A phenylalanine on a loop of the target, a TfoX N-terminal domain-containing protein from Actinomycetota, sat ringed by nanobody side chains in the starting model. Nearby lay a methionine-rich surface of strands and loops. All structures and outcomes described here were computed, and none was confirmed by experiment.

Target sequence: MMPKVSEEAIAEYDAVAAGLESAGVVRGSMFGMPCLKTGKKVLAGMFGDAMTFKLPPEPREKALALPGVEAFDPGMGRPMKEWVVIPLTQSAVWPDYAAEALEYVAG

Starting nanobody: QLQLVESGGGLVQAGGSLRLSCTASGSTAVMGWFRQGPGKEREFVASILTASGVTYYVDSVKGRFTISRDNAKNTLYLQMNSLKSEDTAVYYCAAARREDMWEEMHWGKGTRVTVSS

Predicted starting complex, target first:
Amino acid sequence: MMPKVSEEAIAEYDAVAAGLESAGVVRGSMFGMPCLKTGKKVLAGMFGDAMTFKLPPEPREKALALPGVEAFDPGMGRPMKEWVVIPLTQSAVWPDYAAEALEYVAG
Amino acid sequence: QLQLVESGGGLVQAGGSLRLSCTASGSTAVMGWFRQGPGKEREFVASILTASGVTYYVDSVKGRFTISRDNAKNTLYLQMNSLKSEDTAVYYCAAARREDMWEEMHWGKGTRVTVSS
């Protein structure tokens, strides 16, 4: 059983959200999982201690080349097409990929 | 079209227990319970990831409510113990499918829980 989202993971999520506030990104929640929204669309969301991002092909392939980054699979054995999951150990890149996701989802 | 059918609501004294059920017509990636109290907006209560069994709870129900799922019956449960008057609400089952997780929530019609003091 995965533990609750750690204080570190929440703090890193909060920092990402704060960094995009001026661009109109707001915090949200789906099924108790914190997420980031532009308008009504979710661009990123926490999954355990990791963060998932909706990305276009080129940033998605770049993210997948990083250690520990995978196509996002919410447990059905078939990953969601446009989403990647970036673990807390790579949280330094979360702000960059959140910005990429915002541009993709808003555009 | 994912259909969600709740049951198990009713009238119960404060301190009592109820168990809610929700049967889904198809596969889900996550299922959960939300509630809407009198004069309030719908709020998250608890959820469970279908494959991993990881659970999430709103703080006000931790230690009192337990969410679980019977995979064979495609049925979600909410065991509600130590009920308080503030738990009075219509409880809604909700789910997302793999292909629309983060994008769309599917809702049941709700089941009413009334906690009397």

Residues are numbered sequentially along each chain, not by an antibody scheme, which makes that phenylalanine Phe31. Every mutation was made in the binder, and each step was compared with the incumbent, the best design up to that point.

## Step 1: W102M

Binder Trp102, in the CDR3 loop, lay against target Met30, Met33, Cys35, Val42, Gly45, Met46 and Trp83 and hydrogen-bonded to Thr52. With methionine in its place, the design ranked far worse and was dropped. Met102 reached only target Met80 and Trp83. A thin, flexible chain probably could not fill the space occupied by the indole, and it had no hydrogen-bond donor.

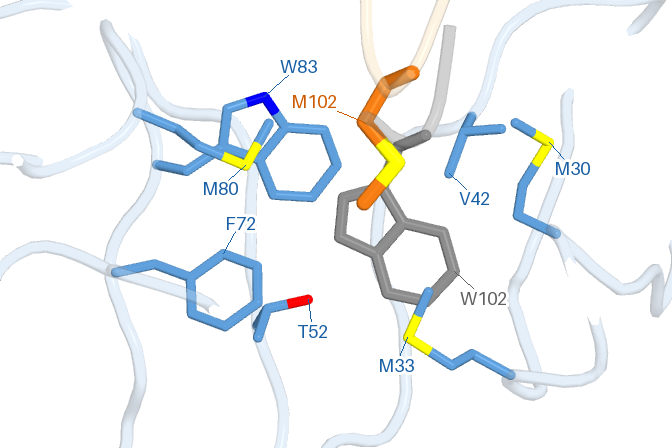
W102M, with the old side chain gray, the new one orange and target residues blue, including Met30, Thr52 and Trp83. The close-ups each come from a single predicted structure, whose polar contacts are dashed; a bond that most other predictions lack is treated as absent in the text.

## Step 2: Y56D + D100T

Binder Tyr56 rested on target Met33, while Asp100 in CDR3 had no lasting partner. The double mutant outperformed the start in silico and became the incumbent. Asp56 only grazed target Phe31 and Gly32, and Thr100 brushed Met80. These faint contacts did not explain the gain, and neither mutation could be credited alone.

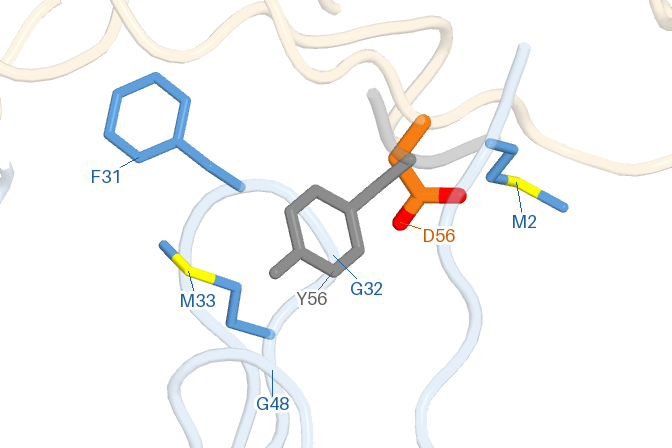
Y56D, shown with target Phe31, Gly32 and Met33.

## Step 3: R98N

Arg98 in the binder's CDR3 leaned on target Pro74, Met76 and Arg78, placing like charges close together. Asparagine left the ranking about the same, so arginine stayed. Asn98 kept Pro74 and Met76 and hydrogen-bonded to the backbone of Met76 and Arg78. Any relief from repulsion may have been offset by lost packing or the cost of burying a polar amide.

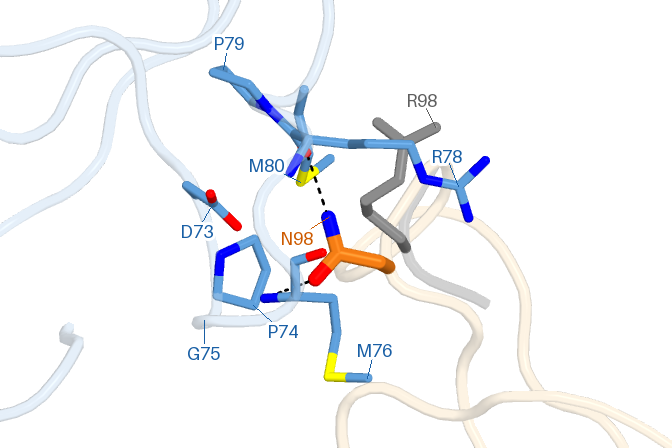
R98N beside target Pro74, Met76 and Arg78.

## Step 4: A51L + T55F

In the binder's CDR2 region, Ala51 sat against target Gly75, and Thr55 skimmed Met1 and Met2. Enlarging both weakened the modelled interaction, and the pair was discarded. Leu51 added target Met76, while Phe55 remained as marginal as threonine had been. The contacts gave no clear reason for the loss, which could have come from either mutation.

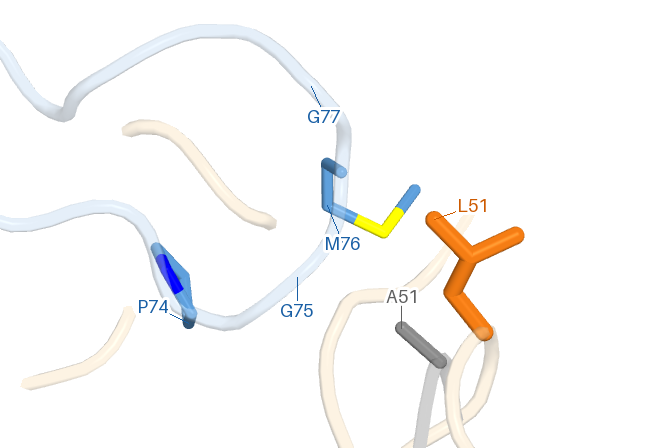
A51L near target Pro74, Gly75 and Met76.

## Step 5: M101F

Binder Met101 nestled among target Met33, Phe47, Phe72, Pro74 and Met80. Phenylalanine ranked better here and was carried forward. The ring met the same partners, so the advantage probably lay in the quality of the fit. A rigid aromatic group can pack snugly against other rings and proline while giving up less freedom than methionine does.

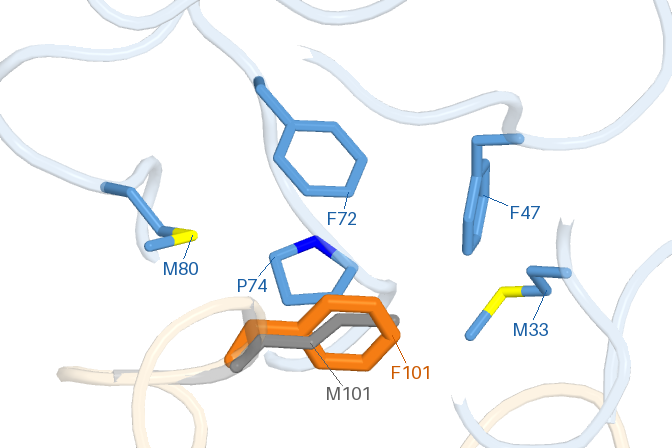
M101F among target Met33, Phe47, Phe72, Pro74 and Met80.

## Step 6: I48L

Binder Ile48, at the approach to CDR2, made no persistent contact with the target. Exchanging it for leucine made no appreciable difference in silico, and the incumbent stood. Leu48 did not engage the target either, as might be expected of a conservative swap outside the contact surface.

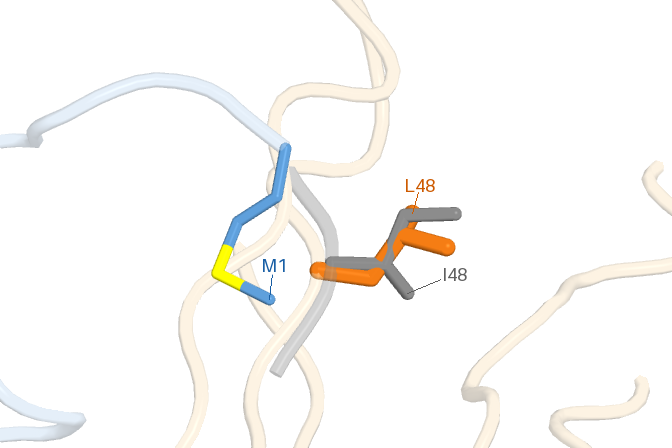
I48L, drawn with target Met1.

## Step 7: T28I

Thr28, in the binder's CDR1, made only glancing contact with target Met76. The isoleucine variant underperformed in silico and was set aside. Ile28 found no stable partner. Such a small change in contacts explained little, though a nonpolar side chain left facing solvent may have suited the loop less well than a hydroxyl.

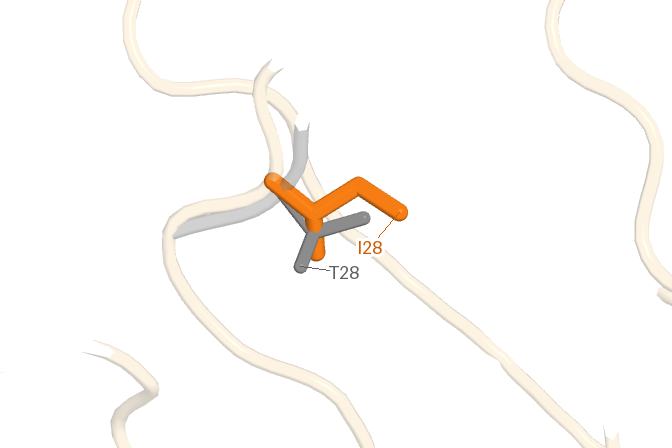
T28I, with no target residue near enough to be drawn.

## Step 8: A94K

Binder Ala94, at the base of CDR3, belonged to the ring of residues around target Phe31. Lysine was expected to hurt, so alanine was retained. Lys94 still touched Phe31, but binder Trp102 lost target Cys35. A long, charged side chain probably fitted poorly in this nonpolar space and may have disturbed the packing beyond it.

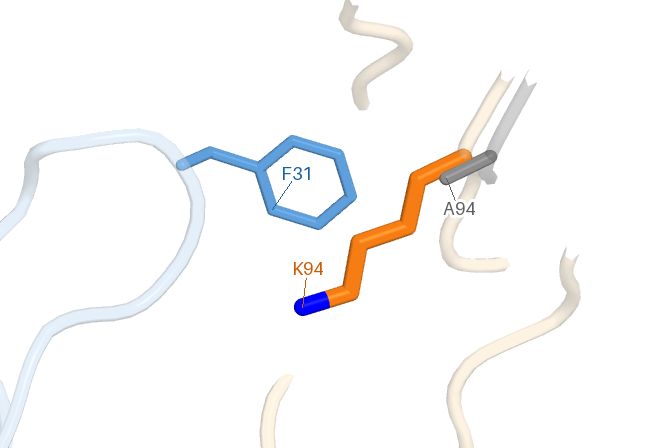
A94K next to target Phe31.

## Step 9: S47V + W102L

Binder Ser47 lay against target Phe31, while Trp102 covered its hydrophobic patch, now including Phe72, and bonded to Thr52. The modelled interaction became much weaker with both replaced, and the variant was rejected. Val47 kept Phe31 and added target Met2, but Leu102 reached only Phe72 and Trp83. Binder Ala29, Leu49 and Ala51 also lost contacts. Step 1 made the missing tryptophan the likelier cause, although the effect of valine was not isolated.

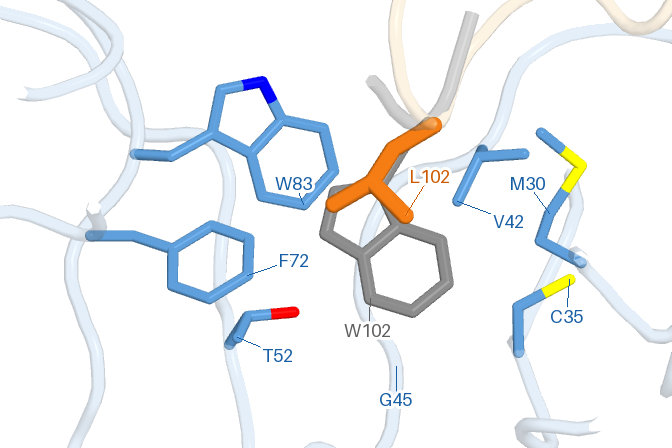
W102L, with target residues including Cys35, Thr52, Phe72 and Trp83.

## Step 10: R98P

Binder Arg98 still rested on target Pro74, Met76 and the like-charged Arg78, and here it also hydrogen-bonded to the backbone of Pro79. Proline strengthened the modelled interaction, giving a new incumbent. Pro98 lay against Met76 and Arg78. Elsewhere, binder Thr50 gained target Met76, and Trp102 and Glu103 both gained Met80. A compact, nonpolar residue may have removed the repulsion without introducing the polar group that asparagine had brought.

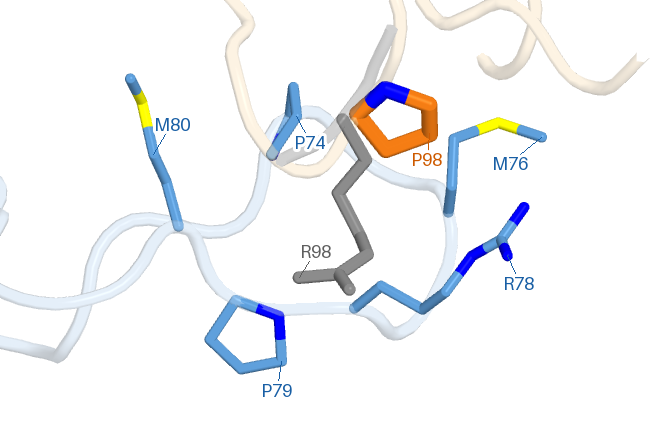
R98P alongside target Met76, Arg78 and Pro79.

## Step 11: E99Y

Binder Glu99 formed a salt bridge with target Arg78. A tyrosine at this CDR3 position ranked worse and was not kept. Tyr99 lay against Arg78 and hydrogen-bonded to it, but binder Thr50 lost target Met76, and Trp102 lost Cys35 and Met80. A neutral hydrogen bond was apparently a poor substitute for a complementary charge.

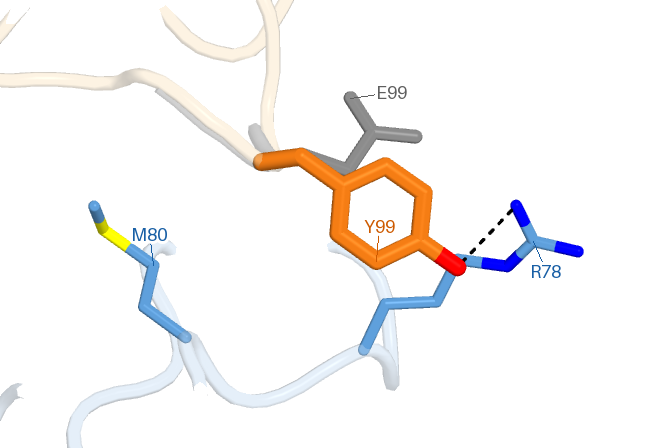
E99Y with target Arg78 and Met80.

## Step 12: T55E

In this incumbent, binder Thr55 just reached target Lys4. The glutamate variant ranked about level, and threonine remained. Glu55 also only grazed the lysine, although neighboring binder Asp56 formed a salt bridge with it. Charge pairs at the rim of an interface compete with water, which may be why this one added little.

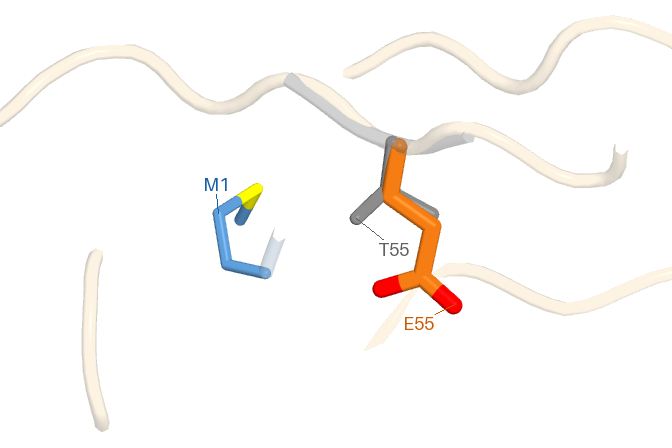
T55E, shown with target Met1.

## Step 13: T28S

Binder Thr28 again lay at the fringe of target Met76. Serine was expected neither to help nor to hurt, and it was not adopted. Ser28 kept the same light contact. Together with the isoleucine result, this suggested that a small, polar side chain suited the position and that the methyl group was dispensable.

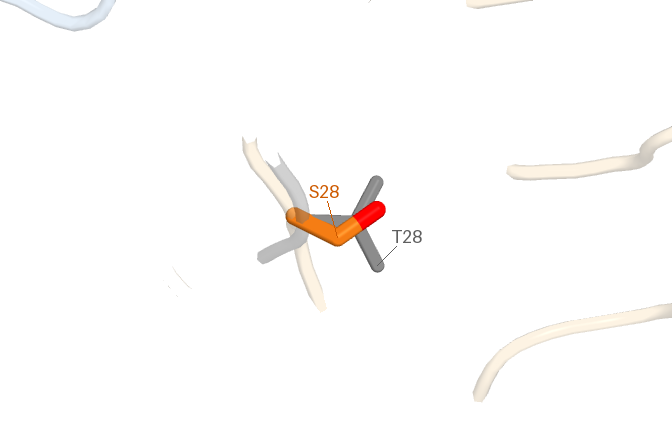
T28S, with no target residue within drawing range.

## Step 14: E103Y

Binder Glu103 made a salt bridge with target Lys54, touched Met80 and hydrogen-bonded to Trp83. With tyrosine there, the design underperformed in silico, leaving the incumbent in place. Tyr103 hydrogen-bonded to Lys54 and Trp83 and rested on Met80 and Trp83, while binder Thr50, Ala51 and Trp102 lost some packing. As at position 99, the charge probably mattered, and the bulky ring may also have shifted the fit.

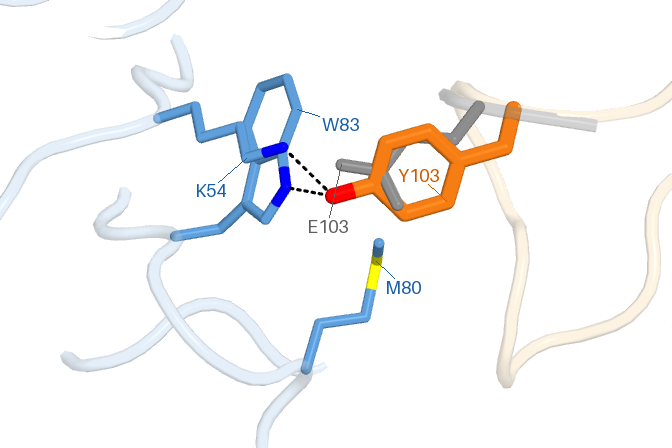
E103Y beside target Lys54, Met80 and Trp83.

## Step 15: D56L

Binder Asp56 lay against target Lys4. Changing it to leucine left the modelled interaction essentially unchanged, so aspartate stayed. Leu56 settled on target Gly32 instead. The position seemed not to require a negative charge, a reason for caution in attributing the gain of step 2 to that charge.

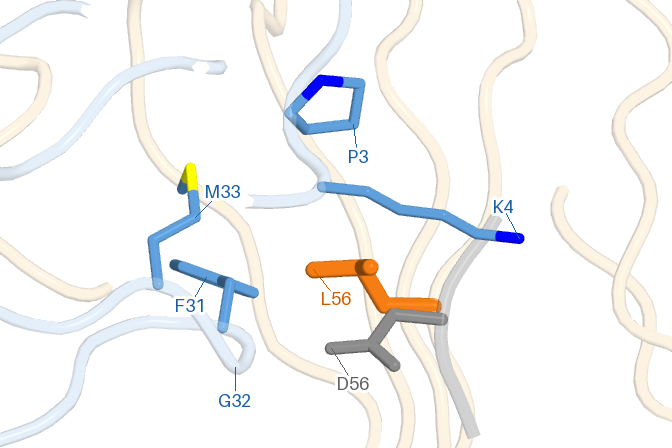
D56L near target Lys4, Phe31 and Gly32.

## Step 16: F101I

Binder Phe101 filled the space between target Met33, Phe47, Phe72, Pro74 and Met80. Isoleucine ranked far worse and was discarded. Ile101 retained only Met80, while binder Trp102 and Glu103 lost that residue and Glu103 lost its bond to Trp83. Hydrophobicity alone did not seem sufficient: the short, branched chain probably lacked the reach of both methionine and phenylalanine.

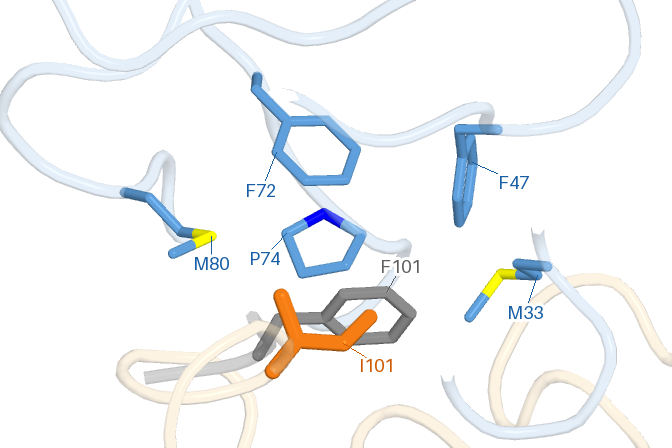
F101I with target Met33, Phe47, Phe72, Pro74 and Met80.

## Step 17: P98A

Binder Pro98 sat against target Met76 and Arg78. Alanine performed about equally in silico, and proline was kept. Ala98 touched Pro74 and Met76, while binder Trp102 lost target Cys35. The tie suggested that the benefit at this position came from being small and nonpolar more than from proline's rigid backbone.

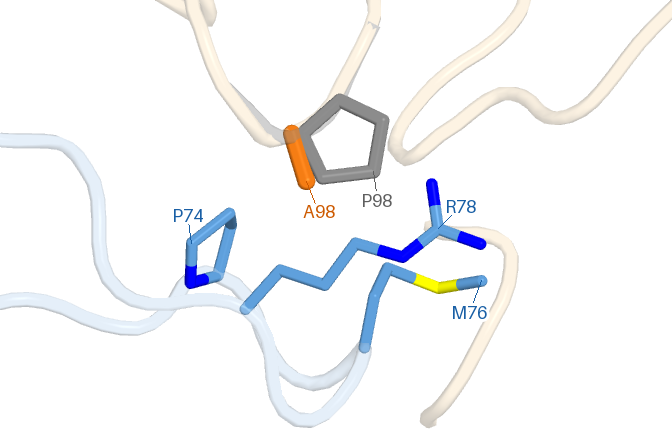
P98A next to target Pro74, Met76 and Arg78.

## The resulting design

The best design carried Y56D + R98P + D100T + M101F. It ranked far better than the start, and its interface was predicted with confidence.

Final nanobody: QLQLVESGGGLVQAGGSLRLSCTASGSTAVMGWFRQGPGKEREFVASILTASGVTDYVDSVKGRFTISRDNAKNTLYLQMNSLKSEDTAVYYCAAARPETFWEEMHWGKGTRVTVSS

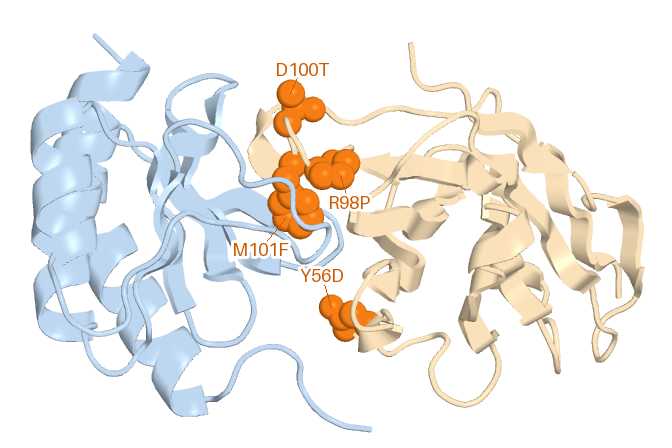
The whole final complex, with the target pale blue, the binder pale orange and the side chains that differ from the start as orange spheres.

## What the predictions favored

Above all, the predictions favored adjacent aromatic residues in the binder's CDR3. Trp102 covered the target's hydrophobic strands and bonded to Thr52, while Phe101 reached Phe47, Phe72 and Pro74. The largest losses all involved putting a smaller aliphatic residue at one of these positions. On either side, binder Glu99 and Glu103 paired with target Arg78 and Lys54, and tyrosine was an inferior replacement for each. Position 98, facing target Met76 and Arg78, did best with a compact, nonpolar residue.

Target Phe31 was enclosed by binder Val30, Phe34, Phe44, Ser47, Ala94 and Met105. Most of that lining went untested, but the predictions argued against a long, charged residue at position 94. They also disfavored isoleucine over a small hydroxyl residue at 28, and added bulk at 51 and 55 together. Positions 48, 55 and 56 tolerated the single mutations tried. Overall, the favored binder kept a largely nonpolar cradle for Phe31 and an aromatic pair flanked by glutamates.